# A helical minibinder for an SH3 domain-containing protein

The site on this target, an SH3 domain-containing protein from a candidate division WOR-3 bacterium, mixes leucines and tyrosines with aspartates, lysines and serines. A binder has to cover the nonpolar surface without leaving the polar groups beside it short of partners. None of these binders was made or assayed, so every structure and effect on binding below is a prediction.

Target sequence: MKLFKNGNYFSSRSRDYSWKEGKYFRYFKHGIWVLAILLMICSLFRKPDLYEKPGSKMTFAPDVKSDMKKYSLSVPLYSKPDKGSEILKSYTNVDEYFIFLERFKGQWIRVVDQDGDTGWISSYLLRFVPGR

Starting binder, 63 residues: MSEEEELQQKLKEYEQYAEARKKAAAASGSGSGSKKDQAELDYSMLEDLRMLRMMLEKLKKAQ

Co-folded model of the target and the binder:
């Protein structure tokens, strides 16, 4: 009685590995990398400062100042915390400073400029000035 | 190739794009069709550049 028929059927065939590497593993790997990058970005930018209270002074971050000058970029002041909203004014002077009023969804901050104009700017572009 | 080198390359490519866009706008003077579209692009470019540089800075400090 010489039966080798069923033993080979349970050997782990490489078809499952080939299929996974060709299609689902690629998506899984990319998703992990994208998620890790997003988490790192959120950790860097969305960390609340200890100075985050109404009335605190804010300025453009130093690297943002450099980019504004180097590439002639402006920063818009929005009427609502939404890129689809009306732009009230734009800033090209890197020495502008703002008074922090409030934050919306972590991404937007409501500020008052030196002229008394109020609006919304991305929190990614500003930083609190260390002071008191 | 390290992840720091890949990130530096992506940053360089983005900076080249930003500089080319600046030169095209200066040469044409009418490169933007809409004030809103131009401001939104400026805003996005500033955010992206800052994100790339902060990620690179973190990688350098981790070494």

The binder met the target through two helices. Each mutant was built from, and compared with, the best design so far, called the reference.

## Asparagine in place of Glu3, serine in place of Ala18

Both changes lay in the binder's first helix, where Glu3 had no steady target contact and Ala18 rested against the target's Tyr71. Predicted affinity decreased sharply, and the mutant could not be docked with confidence. A hydroxyl may sit poorly against that ring, but the two changes were not separated.

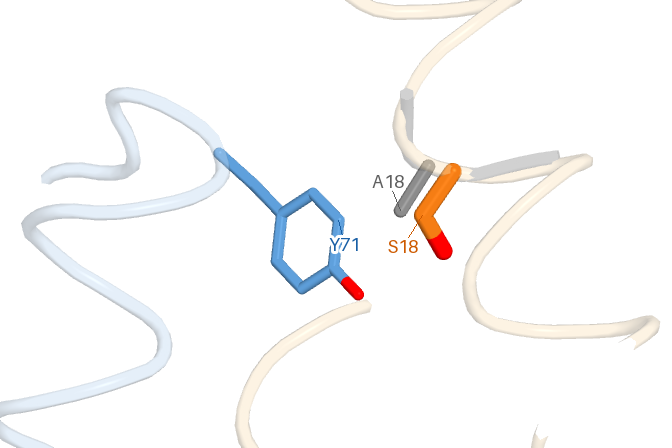
Serine in place of Ala18 near Tyr71, with the old side chain gray, the new one orange and the target blue. In every panel, a dashed line is a polar contact in that particular model; the description keeps to bonds found in a majority of the models.

## Histidine in place of Lys36 and of Arg50

In the second helix, Lys36 hydrogen-bonded to the backbone of the target's Gly84. Arg50 touched the target's Ala61, formed a salt bridge with Asp63 and bonded to the Tyr124 backbone. Predicted binding was essentially unchanged.

In a shifted pose, His36 lay against the target's Ile87. His50 hydrogen-bonded to Asp63, kept the backbone bond and packed against Val64 and Tyr124, while the binder's Leu46 lost the target's Leu125. Gains and losses may have cancelled, and neither change was kept.

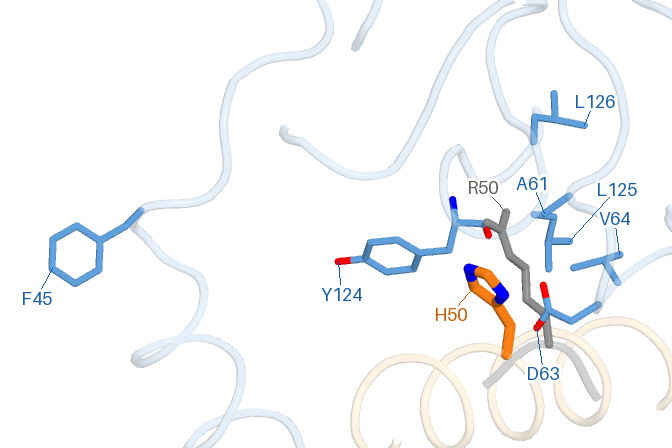
Histidine in place of Arg50 among the target's Asp63, Val64 and Tyr124.

## Methionine in place of Glu6

Glu6, early in the first helix, had no lasting contact with the target. The mutant ranked level with the reference and was set aside. Met6 found no partner either. The pose moved and contacts changed along the second helix, to no net effect.

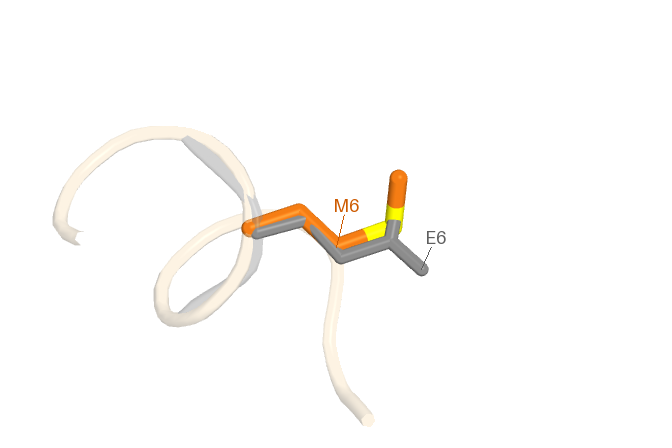
Methionine in place of Glu6, with no target residue near enough to draw.

## Glutamine in place of Tyr43

Tyr43, in the second helix, lay among the target's Pro76, Lys83, Trp108, Ser122 and Leu125 and hydrogen-bonded to Ser122. The change was predicted to improve binding, and this mutant became the reference.

Gln43 retained only Pro76 and added a hydrogen bond to the target's Tyr78. The binder shifted, bringing its Lys36 onto the target's Ile87 and its Met51 away from Tyr124. Perhaps a slimmer polar side chain let the helix settle better. A residue with many contacts is not necessarily the best occupant of its position.

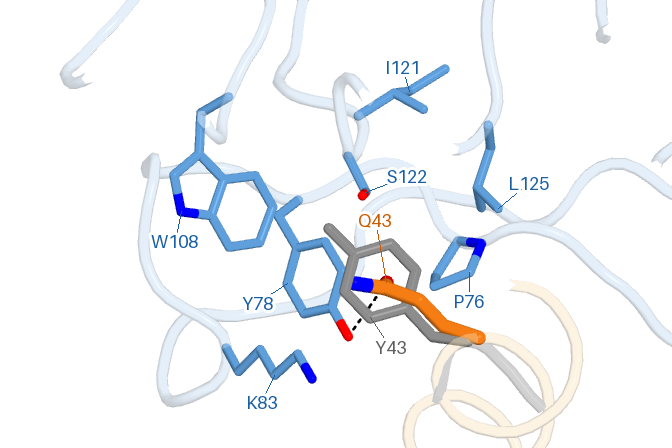
Glutamine in place of Tyr43 near the target's Pro76, Tyr78, Trp108 and Ser122.

## Methionine in place of Leu49

The binder's Leu49 packed against the target's Asp67 and Tyr71. Predicted affinity held steady, so leucine stayed. Met49 reached the same partners from a shifted pose, suggesting that either aliphatic shape could cover this patch.

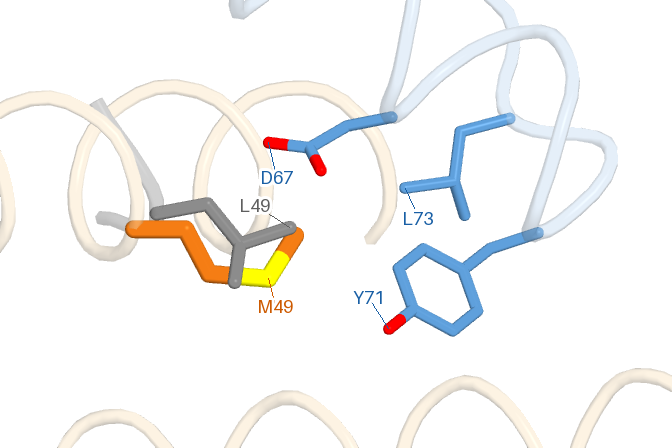
Methionine in place of Leu49 beside the target's Asp67, Tyr71 and Leu73.

## Threonine in place of Ala39

Ala39, in the second helix, touched the target's Pro76. Threonine was expected neither to enhance nor to reduce affinity, and was not retained. It kept Pro76 and also reached Ile87, while the binder's Leu46 lost the target's Leu125. There appeared to be room for more than a methyl group here.

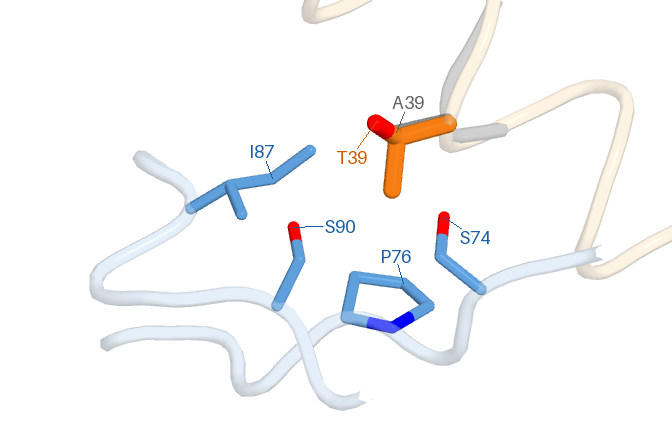
Threonine in place of Ala39 near the target's Pro76, Ile87 and Ser90.

## Tyrosine in place of Leu46

Leu46, midway along the second helix, nestled among the target's Val64, Asp67, Met68, Leu73 and Leu125. The change was predicted to impair binding severely. No reliable pose emerged, probably because this largely nonpolar hollow could not accommodate a long, rigid ring tipped with a hydroxyl.

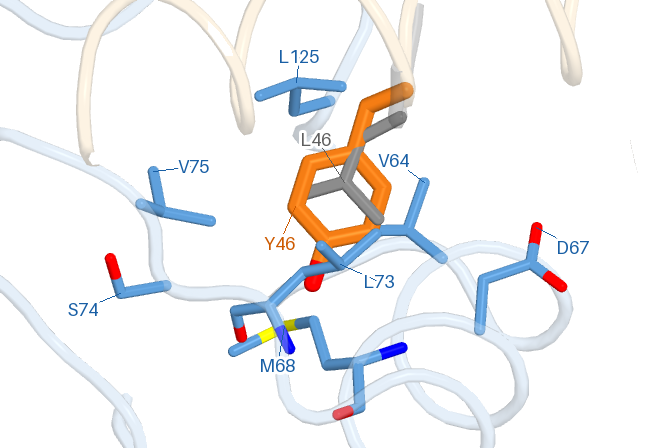
Tyrosine in place of Leu46 among the target's Val64, Asp67, Met68, Leu73 and Leu125.

## Lysine in place of Ala18

The methyl group of the binder's Ala18 lay against the target's Tyr71. With lysine there, the mutant ranked far lower and had no well-defined placement. This single change showed the position to be sensitive by itself. Together with the earlier serine mutant, it suggested a close nonpolar contact that suited a small, plain side chain.

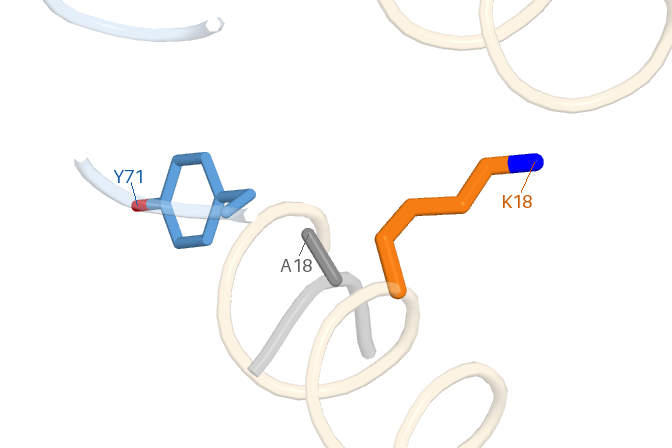
Lysine in place of Ala18 beside the target's Tyr71.

## Glutamine in place of Glu15

Glu15, one helical turn before Ala18, also leaned on the target's Tyr71. Predicted binding stayed about the same, and the reference stood. Gln15 preserved the contact despite a shift in pose, so the negative charge seemed dispensable.

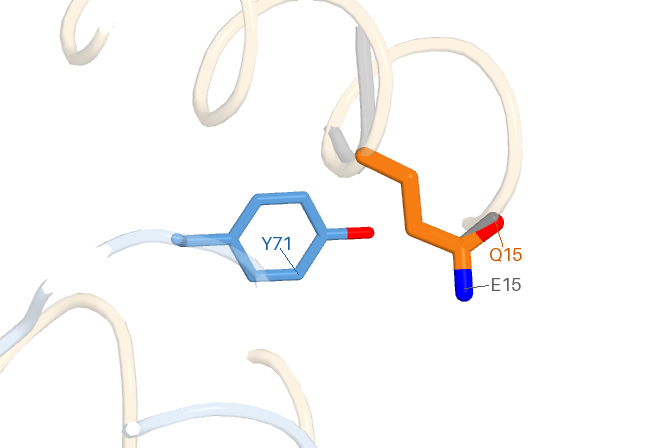
Glutamine in place of Glu15 beside the target's Tyr71.

## Arginine in place of Ala25

Ala25, late in the first helix, had no consistent target contact. Predicted affinity increased, and the arginine was carried forward in a new reference. Arg25 only grazed the target's Ser72, so the contacts did not explain the gain.

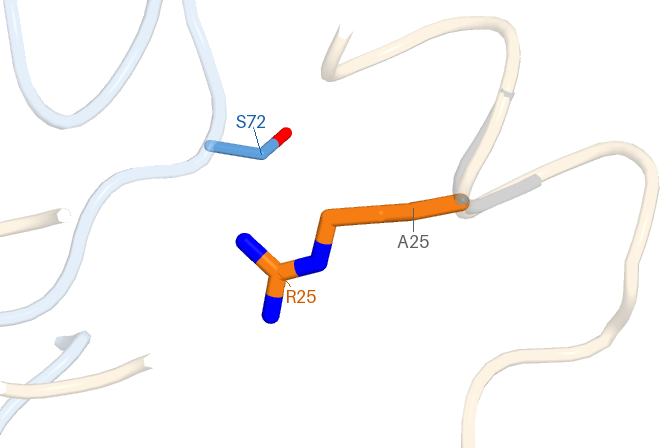
Arginine in place of Ala25 near the target's Ser72.

## Isoleucine in place of Met45

The binder's Met45 covered the target's Leu73. This change left predicted affinity much as it was and was dropped. Ile45 met the same leucine as the pose adjusted, which suggested that nonpolar character mattered more than exact shape.

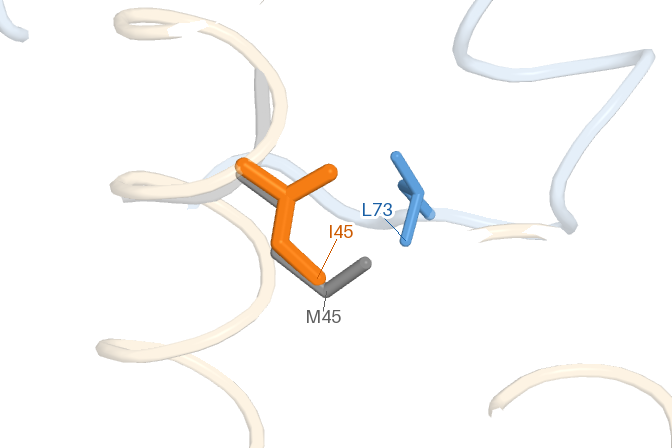
Isoleucine in place of Met45 against the target's Leu73.

## Aspartate in place of Glu40

Glu40, in the second helix, only brushed the target's Tyr78, Lys83 and Ile87. The mutant ranked alongside the reference and did not replace it.

Asp40 hydrogen-bonded to Tyr78, and the binder's Ser44 to Lys83. Meanwhile the binder's Gln43 lost its bond to Tyr78, and its Lys36 lost the Gly84 backbone. The polar network seemed to have been rearranged without being strengthened.

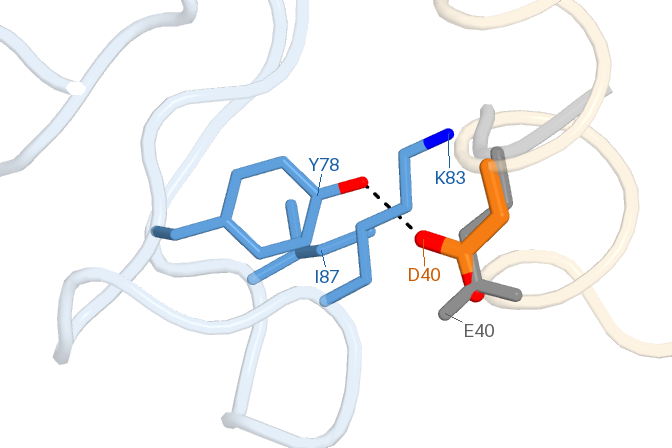
Aspartate in place of Glu40 near the target's Tyr78, Lys83 and Ile87.

## Tyrosine in place of Leu46, with Arg25 present

In the reference carrying Arg25, Leu46 still contacted the target's Val64, Asp67, Met68, Leu73 and Leu125. Tyrosine was again expected to reduce affinity greatly. The binding mode was uncertain here too, consistent with a pocket too tight for the ring.

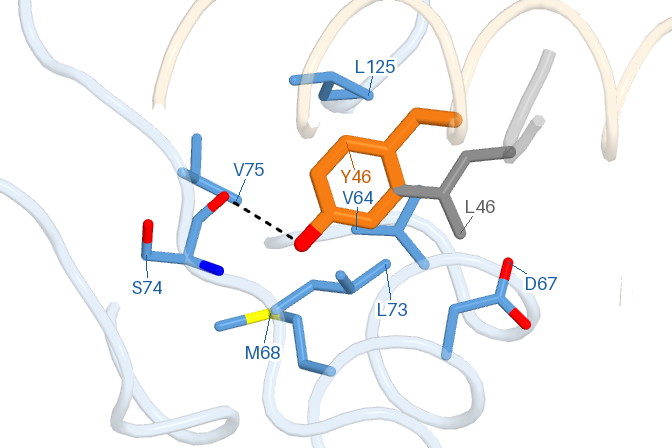
Tyrosine in place of Leu46, surrounded by the target's Val64, Met68, Leu73 and Leu125.

## Phenylalanine in place of Ala18, tryptophan in place of Asp42

The binder's Ala18 touched the target's Tyr71. Asp42, in the second helix, packed against the target's Leu73 and Ser74 and hydrogen-bonded to both the backbone and side chain of that serine. Predicted binding was greatly reduced, and no dependable complex was obtained.

Phenylalanine may have crowded Tyr71, while tryptophan added bulk and removed a carboxylate that accepted hydrogen bonds. Either change, or both, could have been responsible.

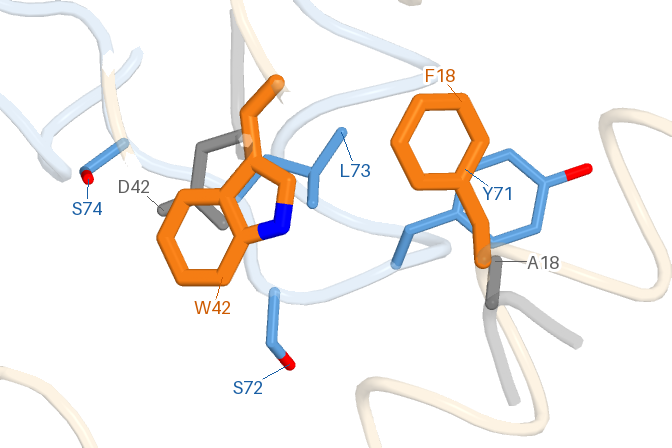
Phenylalanine in place of Ala18 and tryptophan in place of Asp42, along the target's Tyr71, Ser72, Leu73 and Ser74.

## Leucine in place of Ala39, histidine in place of Arg50

The binder's Ala39 touched the target's Pro76, while Arg50 paired with the target's Asp63 and bonded to the Tyr124 backbone. The double mutant ranked higher and became the reference.

In the shifted pose, Leu39 lay against the target's Ile87 and Ser90. His50 hydrogen-bonded to Asp63, Arg127 and the Tyr124 backbone, and packed against Asp63, Val64 and Tyr124. The binder's Arg53 gained contact with Asp63, although Asp42 lost its bond to the Ser74 side chain and Gln43 its bond to Tyr78.

Leucine may have covered more nonpolar surface, and an imidazole, which can both donate and accept hydrogen bonds, plausibly suited a spot between an acid and a base. Neither change was tried alone, and His50 had brought no net gain alongside His36, so the credit belonged to the pair.

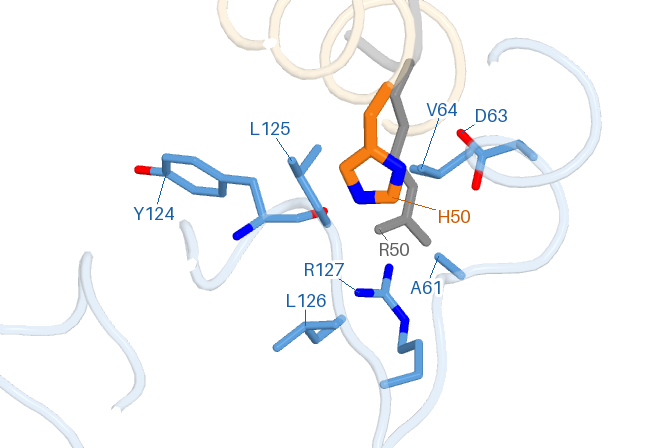
Histidine in place of Arg50 among the target's Asp63, Val64, Tyr124 and Arg127.

## Methionine in place of Glu6, with Leu39 and His50 present

The binder's Glu6 still lacked a steady partner on the target. Predicted binding was effectively unchanged, and glutamate remained. The pose moved, but Met6 made no lasting contact, as expected for a position outside the interface.

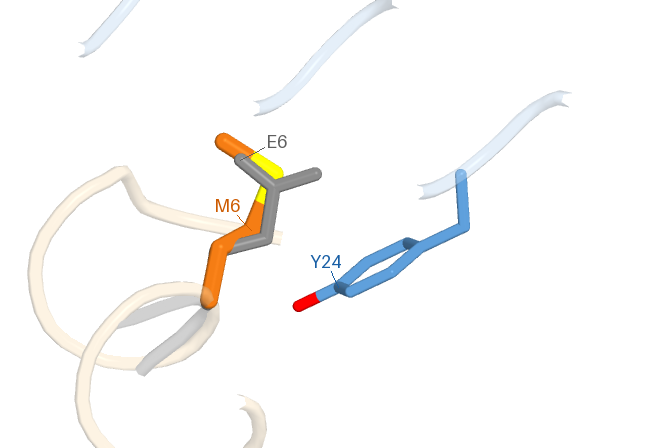
Methionine in place of Glu6, with the target's Tyr24 nearby.

## Tyrosine in place of Arg53

Arg53, in the second helix, lay against the target's Asp63 and formed a salt bridge with Asp67. Predicted affinity decreased steeply. The binder moved, leaving Tyr53 in only faint contact with the target's Lys83. Losing the positive charge beside these aspartates probably removed an anchor for the helix.

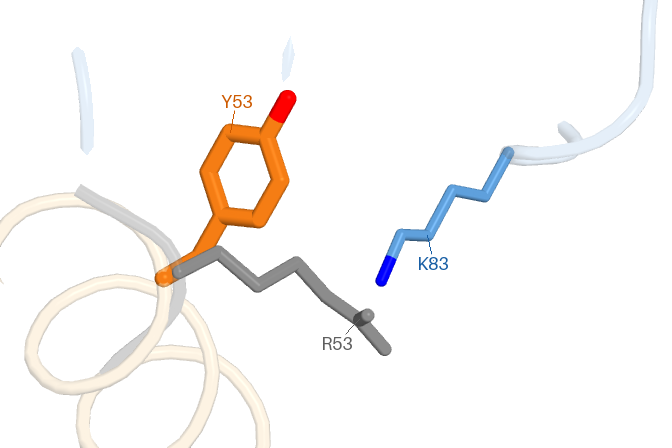
Tyrosine in place of Arg53 near the target's Lys83.

## Glutamine in place of Glu15, with Leu39 and His50 present

The binder's Glu15 continued to rest on the target's Tyr71. The change was predicted to have little effect on binding and was not adopted. Gln15 held that contact through another shift in pose, again suggesting that packing mattered more than charge.

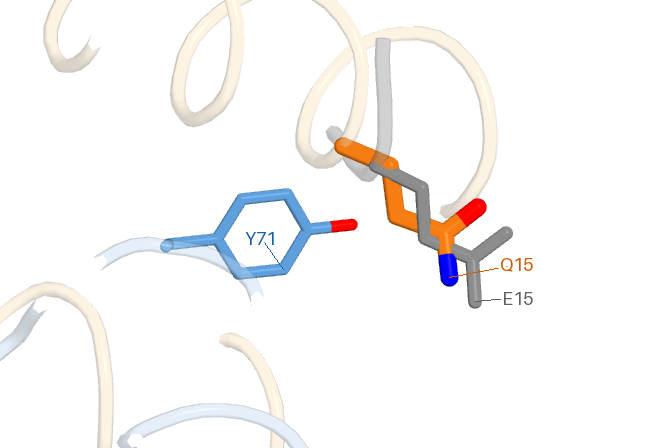
Glutamine in place of Glu15 against the target's Tyr71.

## The resulting design

The best design carried Arg25, Leu39, Gln43 and His50. It ranked far higher than the starting binder, and its interface was predicted with confidence.

Final sequence: MSEEEELQQKLKEYEQYAEARKKARAASGSGSGSKKDQLELDQSMLEDLHMLRMMLEKLKKAQ

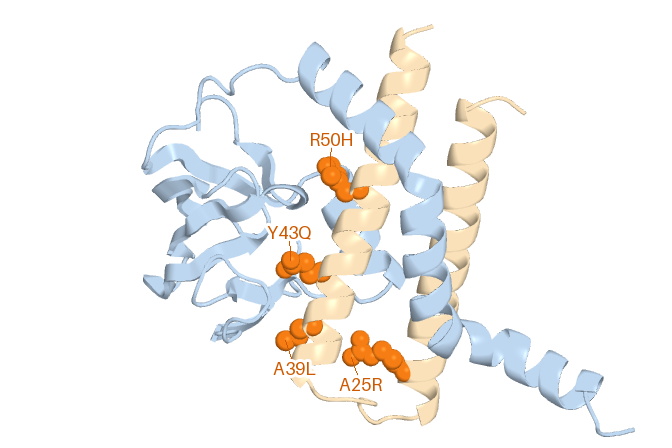
The final complex, with the target pale blue, the binder pale orange and the side chains that differ from the start as orange spheres.

## What this target wants from a binder

The predictions favored an interface carried mainly by the second helix. At its center, the binder's Leu46 fitted against the target's Asp67, Met68 and Leu73. The flanking positions 45 and 49 were more forgiving, accepting isoleucine and methionine respectively.

Around that core, they favored Arg53 paired with the target's Asp67, and glutamine over tyrosine at binder position 43, beside the target's Pro76 and Tyr78. Leu39 and His50 were favored together, the first covering the target's Ile87 and the second bonding to Asp63, Arg127 and the Tyr124 backbone. The binder's Lys36, Asp42 and Glu47 supplied further hydrogen bonds, though none was changed alone.

The first helix gripped the target's Tyr71 through Glu15, Ala18 and Lys22. Alanine was preferred at position 18, whereas position 15 took acid or amide equally well. Arg25 was favored for reasons that remained unclear.

The predictions argued against tyrosine at binder positions 46 and 53 and lysine at 18. Serine or phenylalanine at 18 and tryptophan at 42 also warranted caution, although each was seen only alongside another change.